# A minibinder for a methionine-rich site on an SCP-2 protein

A helical methionine, its flexible, greasy side chain next to a phenylalanine, marks this site on an SCP-2 family sterol carrier protein from Pseudomonadota. The binder is a 94-residue miniprotein. All structures and outcomes here are computed, and none has been checked by experiment.

Target sequence: MSAIAALFQSMQSRFNAQAAAGLDAVFQFELTDGDTTHIVIENQTCQVVDGEHDDPTVTLIMDSDTLQQVMTGELDGMQAFMTGRIRADGNIMLATKLNNLFPLD

Starting binder: DDEIARRVARIKKKLDKVSPELKELVEEILSDLEEIMKIIEIFERLLKSGPPPPPPPEPPPSPEELRYMRENMKKMLDQMEKEVEKDIEKKKNQ

This is the structural model for those sequences.
Amino acid sequence: MSAIAALFQSMQSRFNAQAAAGLDAVFQFELTDGDTTHIVIENQTCQVVDGEHDDPTVTLIMDSDTLQQVMTGELDGMQAFMTGRIRADGNIMLATKLNNLFPLD
Amino acid sequence: DDEIARRVARIKKKLDKVSPELKELVEEILSDLEEIMKIIEIFERLLKSGPPPPPPPEPPPSPEELRYMRENMKKMLDQMEKEVEKDIEKKKNQ
Repeated sequence: MSAIAALFQSMQSRFNAQAAAGLDAVFQFELTDGDTTHIVIENQTCQVVDGEHDDPTVTLIMDSDTLQQVMTGELDGMQAFMTGRIRADGNIMLATKLNNLFPLD
Repeated sequence: DDEIARRVARIKKKLDKVSPELKELVEEILSDLEEIMKIIEIFERLLKSGPPPPPPPEPPPSPEELRYMRENMKKMLDQMEKEVEKDIEKKKNQ
């Protein structure tokens, strides 16, 4: 299992189904130095899927170091977006819900 | 006099017209943006001032980072205004 795949598996294990009530969305993560992964949130479930989705709700673009830092809590996601480490296309307000959907505890 | 501060105030005035769920999300984001704006204003003022004060305990943002922060705040405000107006129009049609 790659380090990136392990990050997404860790993220999935933290999924808060209650926070996903009424939310259907696709969050796409594009790595500038790696592969694309997307997460499907539907019916209060979470599926991590390799590759691009046809119509993601929001796409987050970053390098793998930034992904790792955000997913371990070393870097705040909002700060990463504001300073340009993460670019976001689509419904960028929805991306702010990721902290509720996948709390870092 | 700042455009971002005026847009934040305008959005806040509309929050009694949107769903409680959108209001809560918008308020959370606006709280973060207001804190970031304070940081931007402090460092932009320092760049214009004469002799520098003692350095802060953490590294200050570069001029390029300050520009990115303003641009990305505007992107977030753009999306927020769009969602607020959409929610208000949805309620009118119900």

That methionine is the target's Met82. Binder helices 2 and 3 meet around it and around a second target methionine, Met93. Each trial mutates the best design so far and is compared with it.

## Helix 3 along the target

Trial 1. What do N72Y, M73Q and E83D do to the starting design?

Result: A large predicted loss, with no reliable bound structure. The binder's Asn72 originally hydrogen-bonds to the backbone of target Phe81 and Met82, and a tyrosine ring is unlikely to reproduce that amide's geometry. Gln73 also makes a contact with target Met82 more polar, while Asp83 shortens a side chain that reached target Met93. Any of these could contribute.

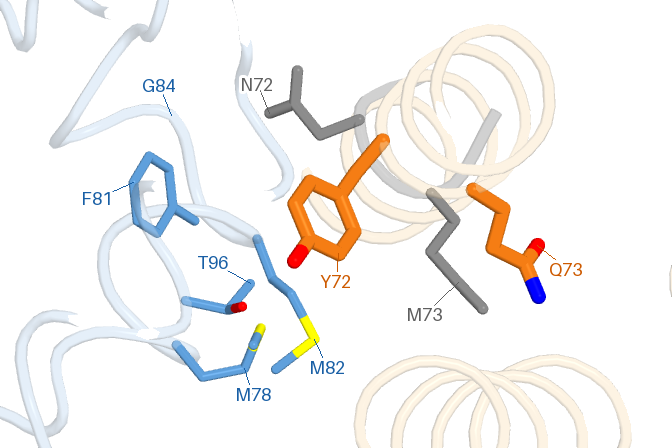
N72Y and M73Q near target Met78, Phe81 and Met82, with old side chains in gray, new ones in orange and target residues in blue. Here and below, any dashes link polar atoms that lie close in one sampled model; some don't hold up in repeat predictions, and the text doesn't count them.

Trial 2. How does the binder fare with L33Q, N72W and E83K?

Result: It comes out far behind in the prediction, and its placement is uncertain. Tryptophan puts a bulky ring where the binder's Asn72 met the target backbone. Gln33 replaces a leucine lying against target Met82, and Lys83 reverses a charge beside target Met93. Their effects cannot be separated.

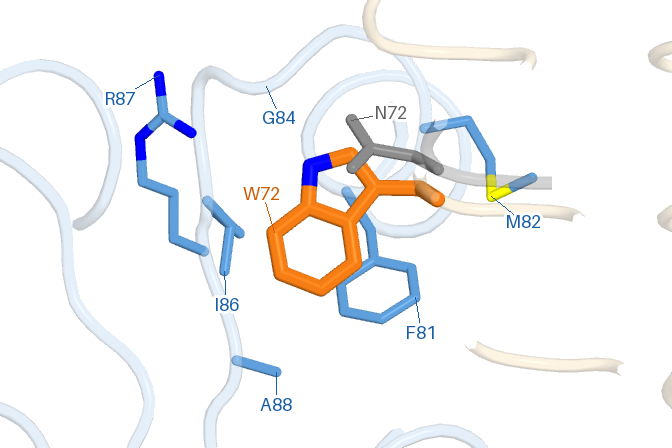
N72W beside target Phe81, Met82 and Ile86.

Trial 3. What follows from N72V, M73K and M76I?

Result: The design is predicted to bind far worse, again without a dependable pose. Valine is small but has no side-chain group for hydrogen bonding. Lys73 brings charge toward target Met82, and branched Ile76 may fit target Ile92 and Met93 less readily than flexible methionine.

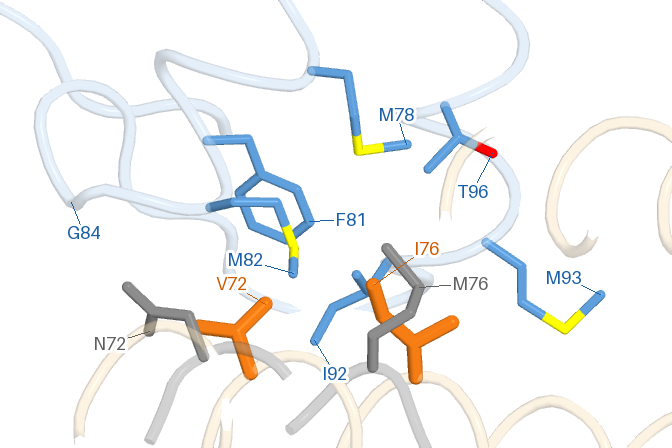
M76I and N72V with target Phe81, Met82, Ile92 and Met93.

Trial 4. What happens with N72I and Q79Y?

Result: It ranks far worse, and the model cannot settle on a complex. Isoleucine gives up the side-chain hydrogen bonds of binder position 72, while Tyr79 puts a ring where glutamine lay along target Asn91, Ile92 and Met93. Every failure so far removes Asn72, which implicates that change without isolating it.

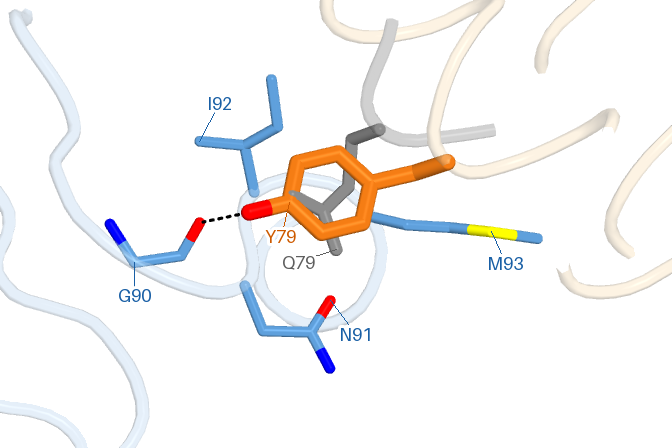
Q79Y beside target Gly90, Asn91, Ile92 and Met93.

Trial 5. What is the effect of M69H, M76L and Q79N?

Result: Together they are predicted to impair binding. The binder's His69 still rests on target Met82 and Thr83, but the backbone hydrogen bond to Met82 disappears. Leu76 adds target Phe81 to its contacts with Ile92 and Met93. Asn79 hydrogen-bonds to the backbone of target Gly90, Ile92 and Met93, yet stops packing against Met93. The new bonds apparently do not offset what is lost, and the starting design stays.

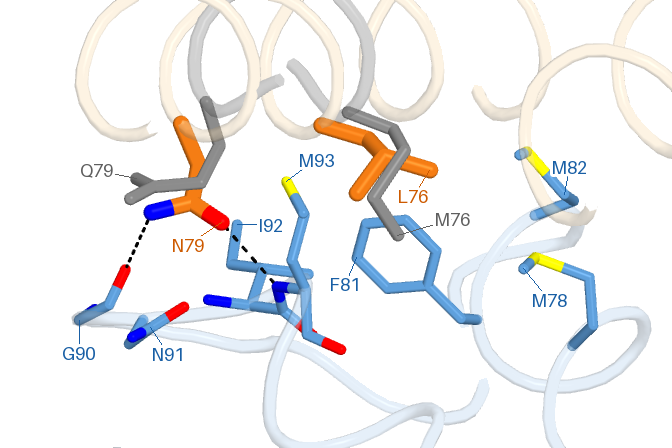
Q79N and M76L with target Phe81, Gly90, Ile92 and Met93.

## Helix 2 and the rim

Trial 6. How do D32Q and F43Y change the prediction?

Result: A predicted gain, making this the best design so far. The contacts do not explain it. Binder position 32 only grazes target Met78 before and after, and position 43 has no lasting target contact with either ring. Removing a charge or using glutamine, which suits helices better than aspartate, might help. Both mutations carry forward.

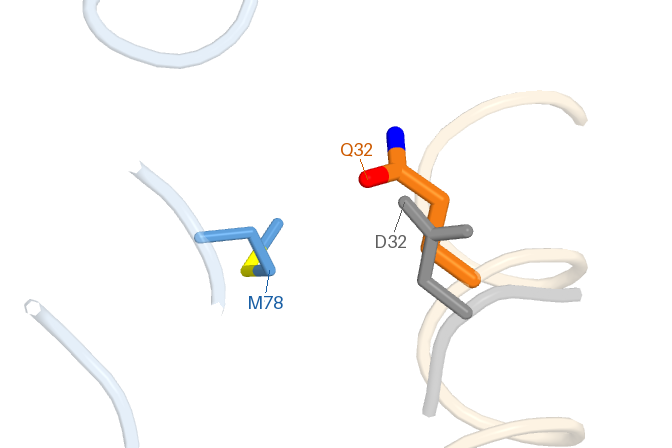
D32Q next to target Met78.

Trial 7. What do E28W and L33F bring?

Result: The pair comes out behind in the prediction. The binder's Glu28 only brushed target Asn100, whereas Trp28 lies against target Met78 and Thr96. Phe33 firms up what had become a faint contact with target Met82, and binder Gln32 now packs against Met78. The added contacts leave the loss unexplained.

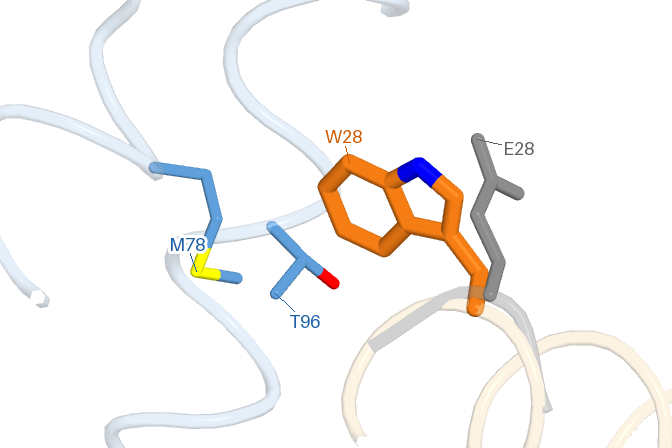
E28W near target Met78 and Thr96, with the old binder overlaid on the new pose.

Trial 8. Where do I29V, L33I and E83R leave the design?

Result: Far behind in the prediction. The binder's shorter Val29 keeps target Thr96 but loses Met93, and Ile33 makes only the same faint contact with target Met82. Binder Arg83 and Gln79 also lose their hold on Met93. Gln79 gains hydrogen bonds to the backbone of target Gly90 and Ile92, and binder Gln32 settles against target Met78, but uncovering Met93 probably costs more.

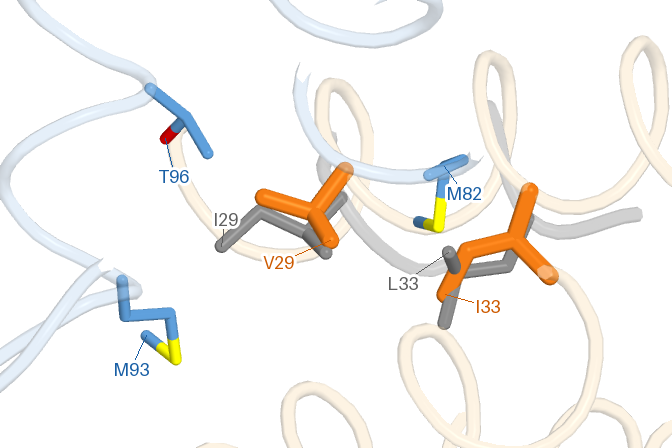
I29V and L33I with target Met82, Met93 and Thr96.

Trial 9. What comes of L25F and I29F?

Result: A large predicted loss, leaving no trustworthy pose. The binder's Leu25 sat against target Met93 and Lys97, and Ile29 against Met93 and Thr96. Phenylalanine keeps both positions hydrophobic, so the likelier problem is shape: rigid rings may crowd this patch.

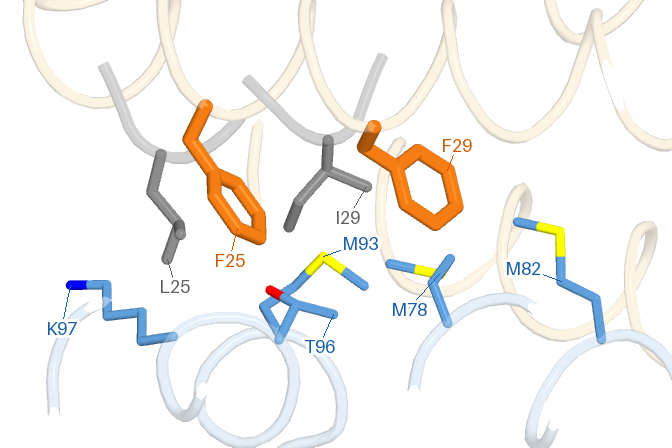
L25F and I29F facing target Met93, Thr96 and Lys97.

## Around target Met82 and Met78

Trial 10. How do M69Q and M73F compare with the best design so far?

Result: They rank worse. The binder's Gln69 keeps target Thr83 but loses both the packing and the backbone hydrogen bond with target Met82. Phe73 touches Met82 just as methionine did. Thinner cover of Met82 could matter, though the ring may carry its own cost.

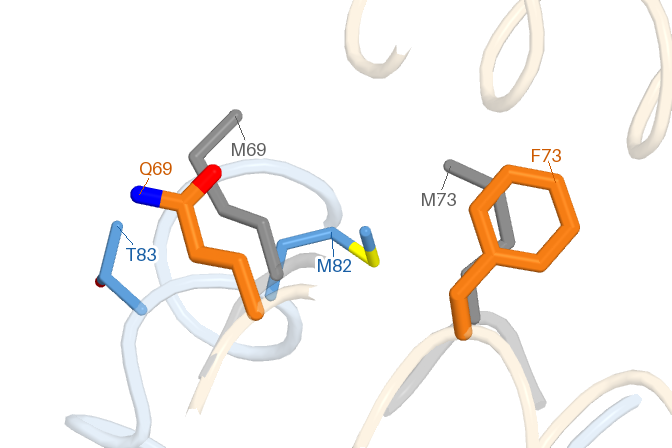
M69Q and M73F beside target Met82 and Thr83.

Trial 11. What do E28A and Q32E do?

Result: The prediction is essentially unchanged, and the best design so far is kept. Ala28 drops the binder's fleeting contact with target Asn100, while Glu32 skims target Met78 as glutamine did. Binder Leu25 also loses target Lys97. These rim contacts seem dispensable, and a negative charge at position 32 is tolerated in this combination.

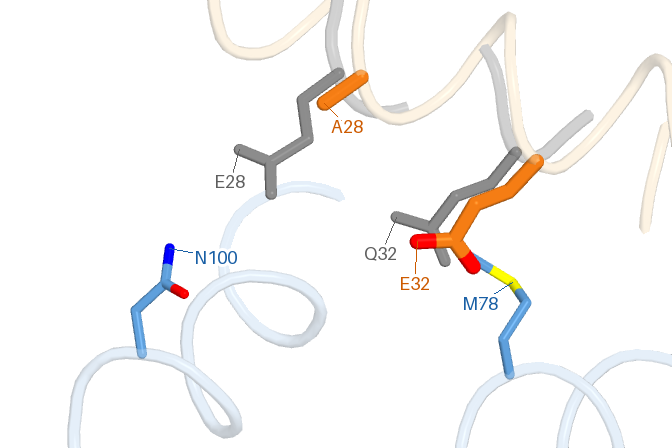
Q32E and E28A near target Met78 and Asn100.

Trial 12. How does the design respond to M69T and N72R?

Result: It is predicted to bind worse. The binder's Arg72 still lies against target Phe81 and Met82, but hydrogen-bonds to the backbone of Phe81 and Ile86 instead of Phe81 and Met82. Thr69 hydrogen-bonds to the Met82 backbone while losing its packing on target Met82 and Thr83. Unlike the earlier replacements for Asn72, arginine retains a pose, perhaps because its flexible donor group can still reach the backbone.

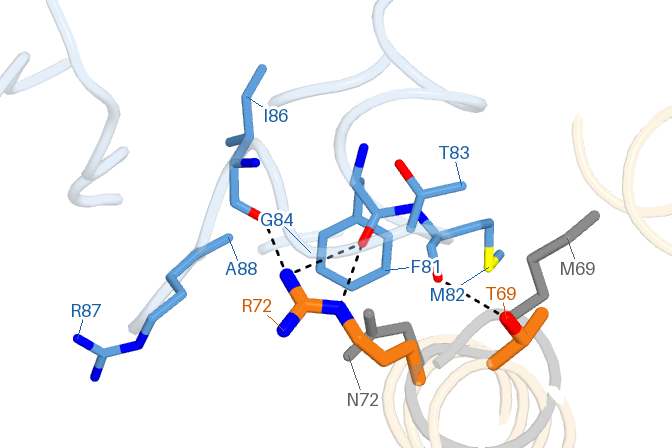
N72R and M69T with target Phe81, Met82, Thr83 and Ile86.

Trial 13. What is the outcome of Q32D and E58P?

Result: A predicted loss. Binder position 32 returns to aspartate and remains at the fringe of target Met78. Pro58, in a binder loop, just brushes the target's own Gln79, where glutamate made no lasting contact. The contacts say little here. With trials 6 and 11, this hints that a longer side chain suits position 32, although the proline could be responsible.

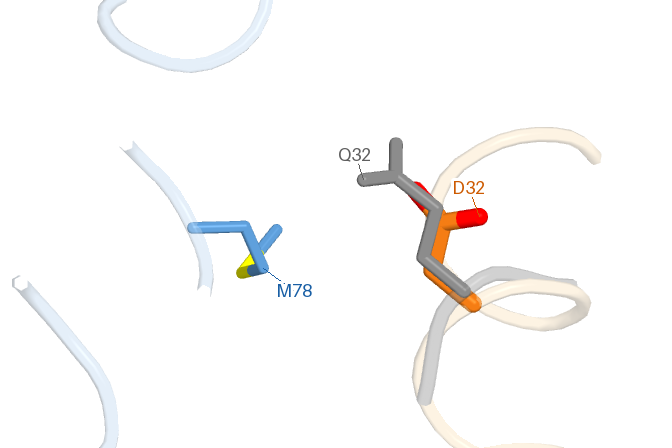
Q32D next to target Met78.

## Around target Ile92 and Met93

Trial 14. What happens with M76W and E83S?

Result: The design ranks far worse. The binder's Trp76 spreads beyond target Phe81, Ile92 and Met93 to Met78, Met82 and Thr96, and Ser83 still touches Met93. Binder Gln32 gains target Met78, and binder Gln79 bonds to the target's Gly90 backbone. However, binder Met69 and Asn72 both lose their hydrogen bonds to the Met82 backbone, and Leu25 leaves target Lys97. The large ring may wedge the helices out of position.

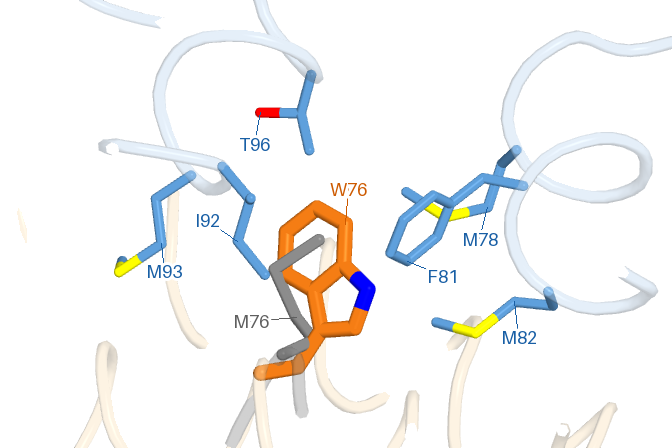
M76W among target Met78, Phe81, Met82, Ile92, Met93 and Thr96.

Trial 15. What do I29Y and M80Q produce?

Result: They are predicted to impair binding severely, and no convincing complex emerges. The binder's Ile29 and Met80 both covered target Met93, with Ile29 also reaching Thr96. A bulky tyrosine and a polar glutamine probably suit this greasy surface poorly.

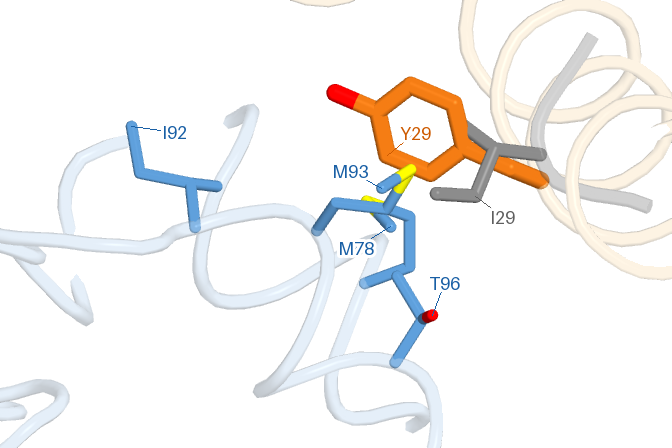
I29Y near target Ile92, Met93 and Thr96.

Trial 16. How do V8I, Y68T and K75Q fare?

Result: The design is predicted to bind better, and all three mutations are kept. The binder's Gln75 preserves lysine's hydrogen bond to the target's Ala88 backbone and adds packing against target Phe81 and Ile92. A neutral amide may sit more comfortably beside those nonpolar groups. Thr68 only skims target Met82, Thr83 and Gly84, whereas tyrosine rested on the latter two. Position 8, in binder helix 1, has no lasting target contact either way. Binder Met69 loses its packing and backbone bond with Met82, so neither is essential. Gln75 is a plausible source of the gain, but is not tested alone.

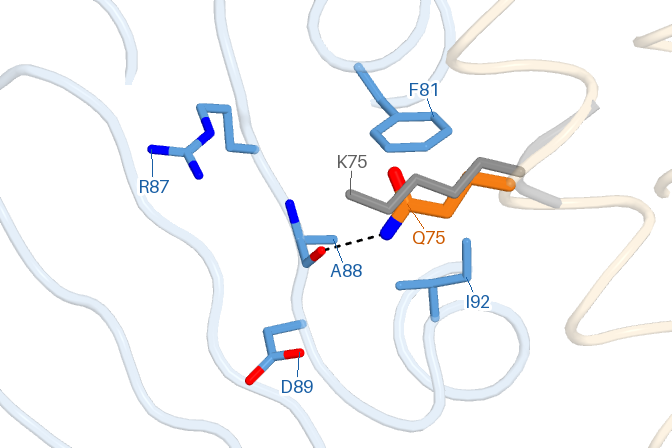
K75Q with target Phe81, Ala88 and Ile92.

## What the target wants

The best design overall carries V8I, D32Q, F43Y, Y68T and K75Q. It ranks far better than the start, with a confidently predicted interface.

Final binder: DDEIARRIARIKKKLDKVSPELKELVEEILSQLEEIMKIIEIYERLLKSGPPPPPPPEPPPSPEELRTMRENMKQMLDQMEKEVEKDIEKKKNQ

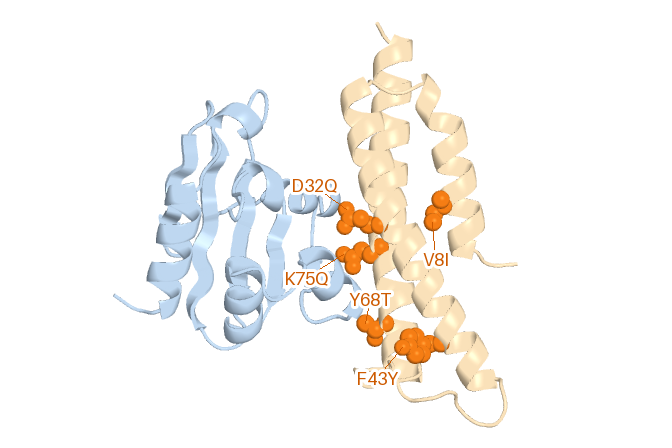
The final complex, with the target in pale blue, the binder in pale orange and the side chains that differ from the start as orange spheres.

The predictions favor aliphatic cover for the target's methionines. Binder Leu33, Ile36 and Met73 surround target Met82. Binder Leu25, Ile29, Met76 and Met80 cover target Met93, helped by Gln79 and Glu83. Flexible Met76 also bridges to target Met78, Phe81 and Ile92, while Met69 rests on target Thr83.

Where the target offers backbone, the predictions favor neutral amides: binder Asn72 for Phe81 and Met82, and Gln75 for Ala88. At the rim, binder position 32 does well with glutamine or glutamate.

The predictions disfavor replacing Asn72, uncovering Met93, and placing aromatic rings at binder positions 25, 29 or 76. Since mutations always come in groups, these preferences are inferences, but they suggest that preserving the fit around both methionines matters more than adding contacts.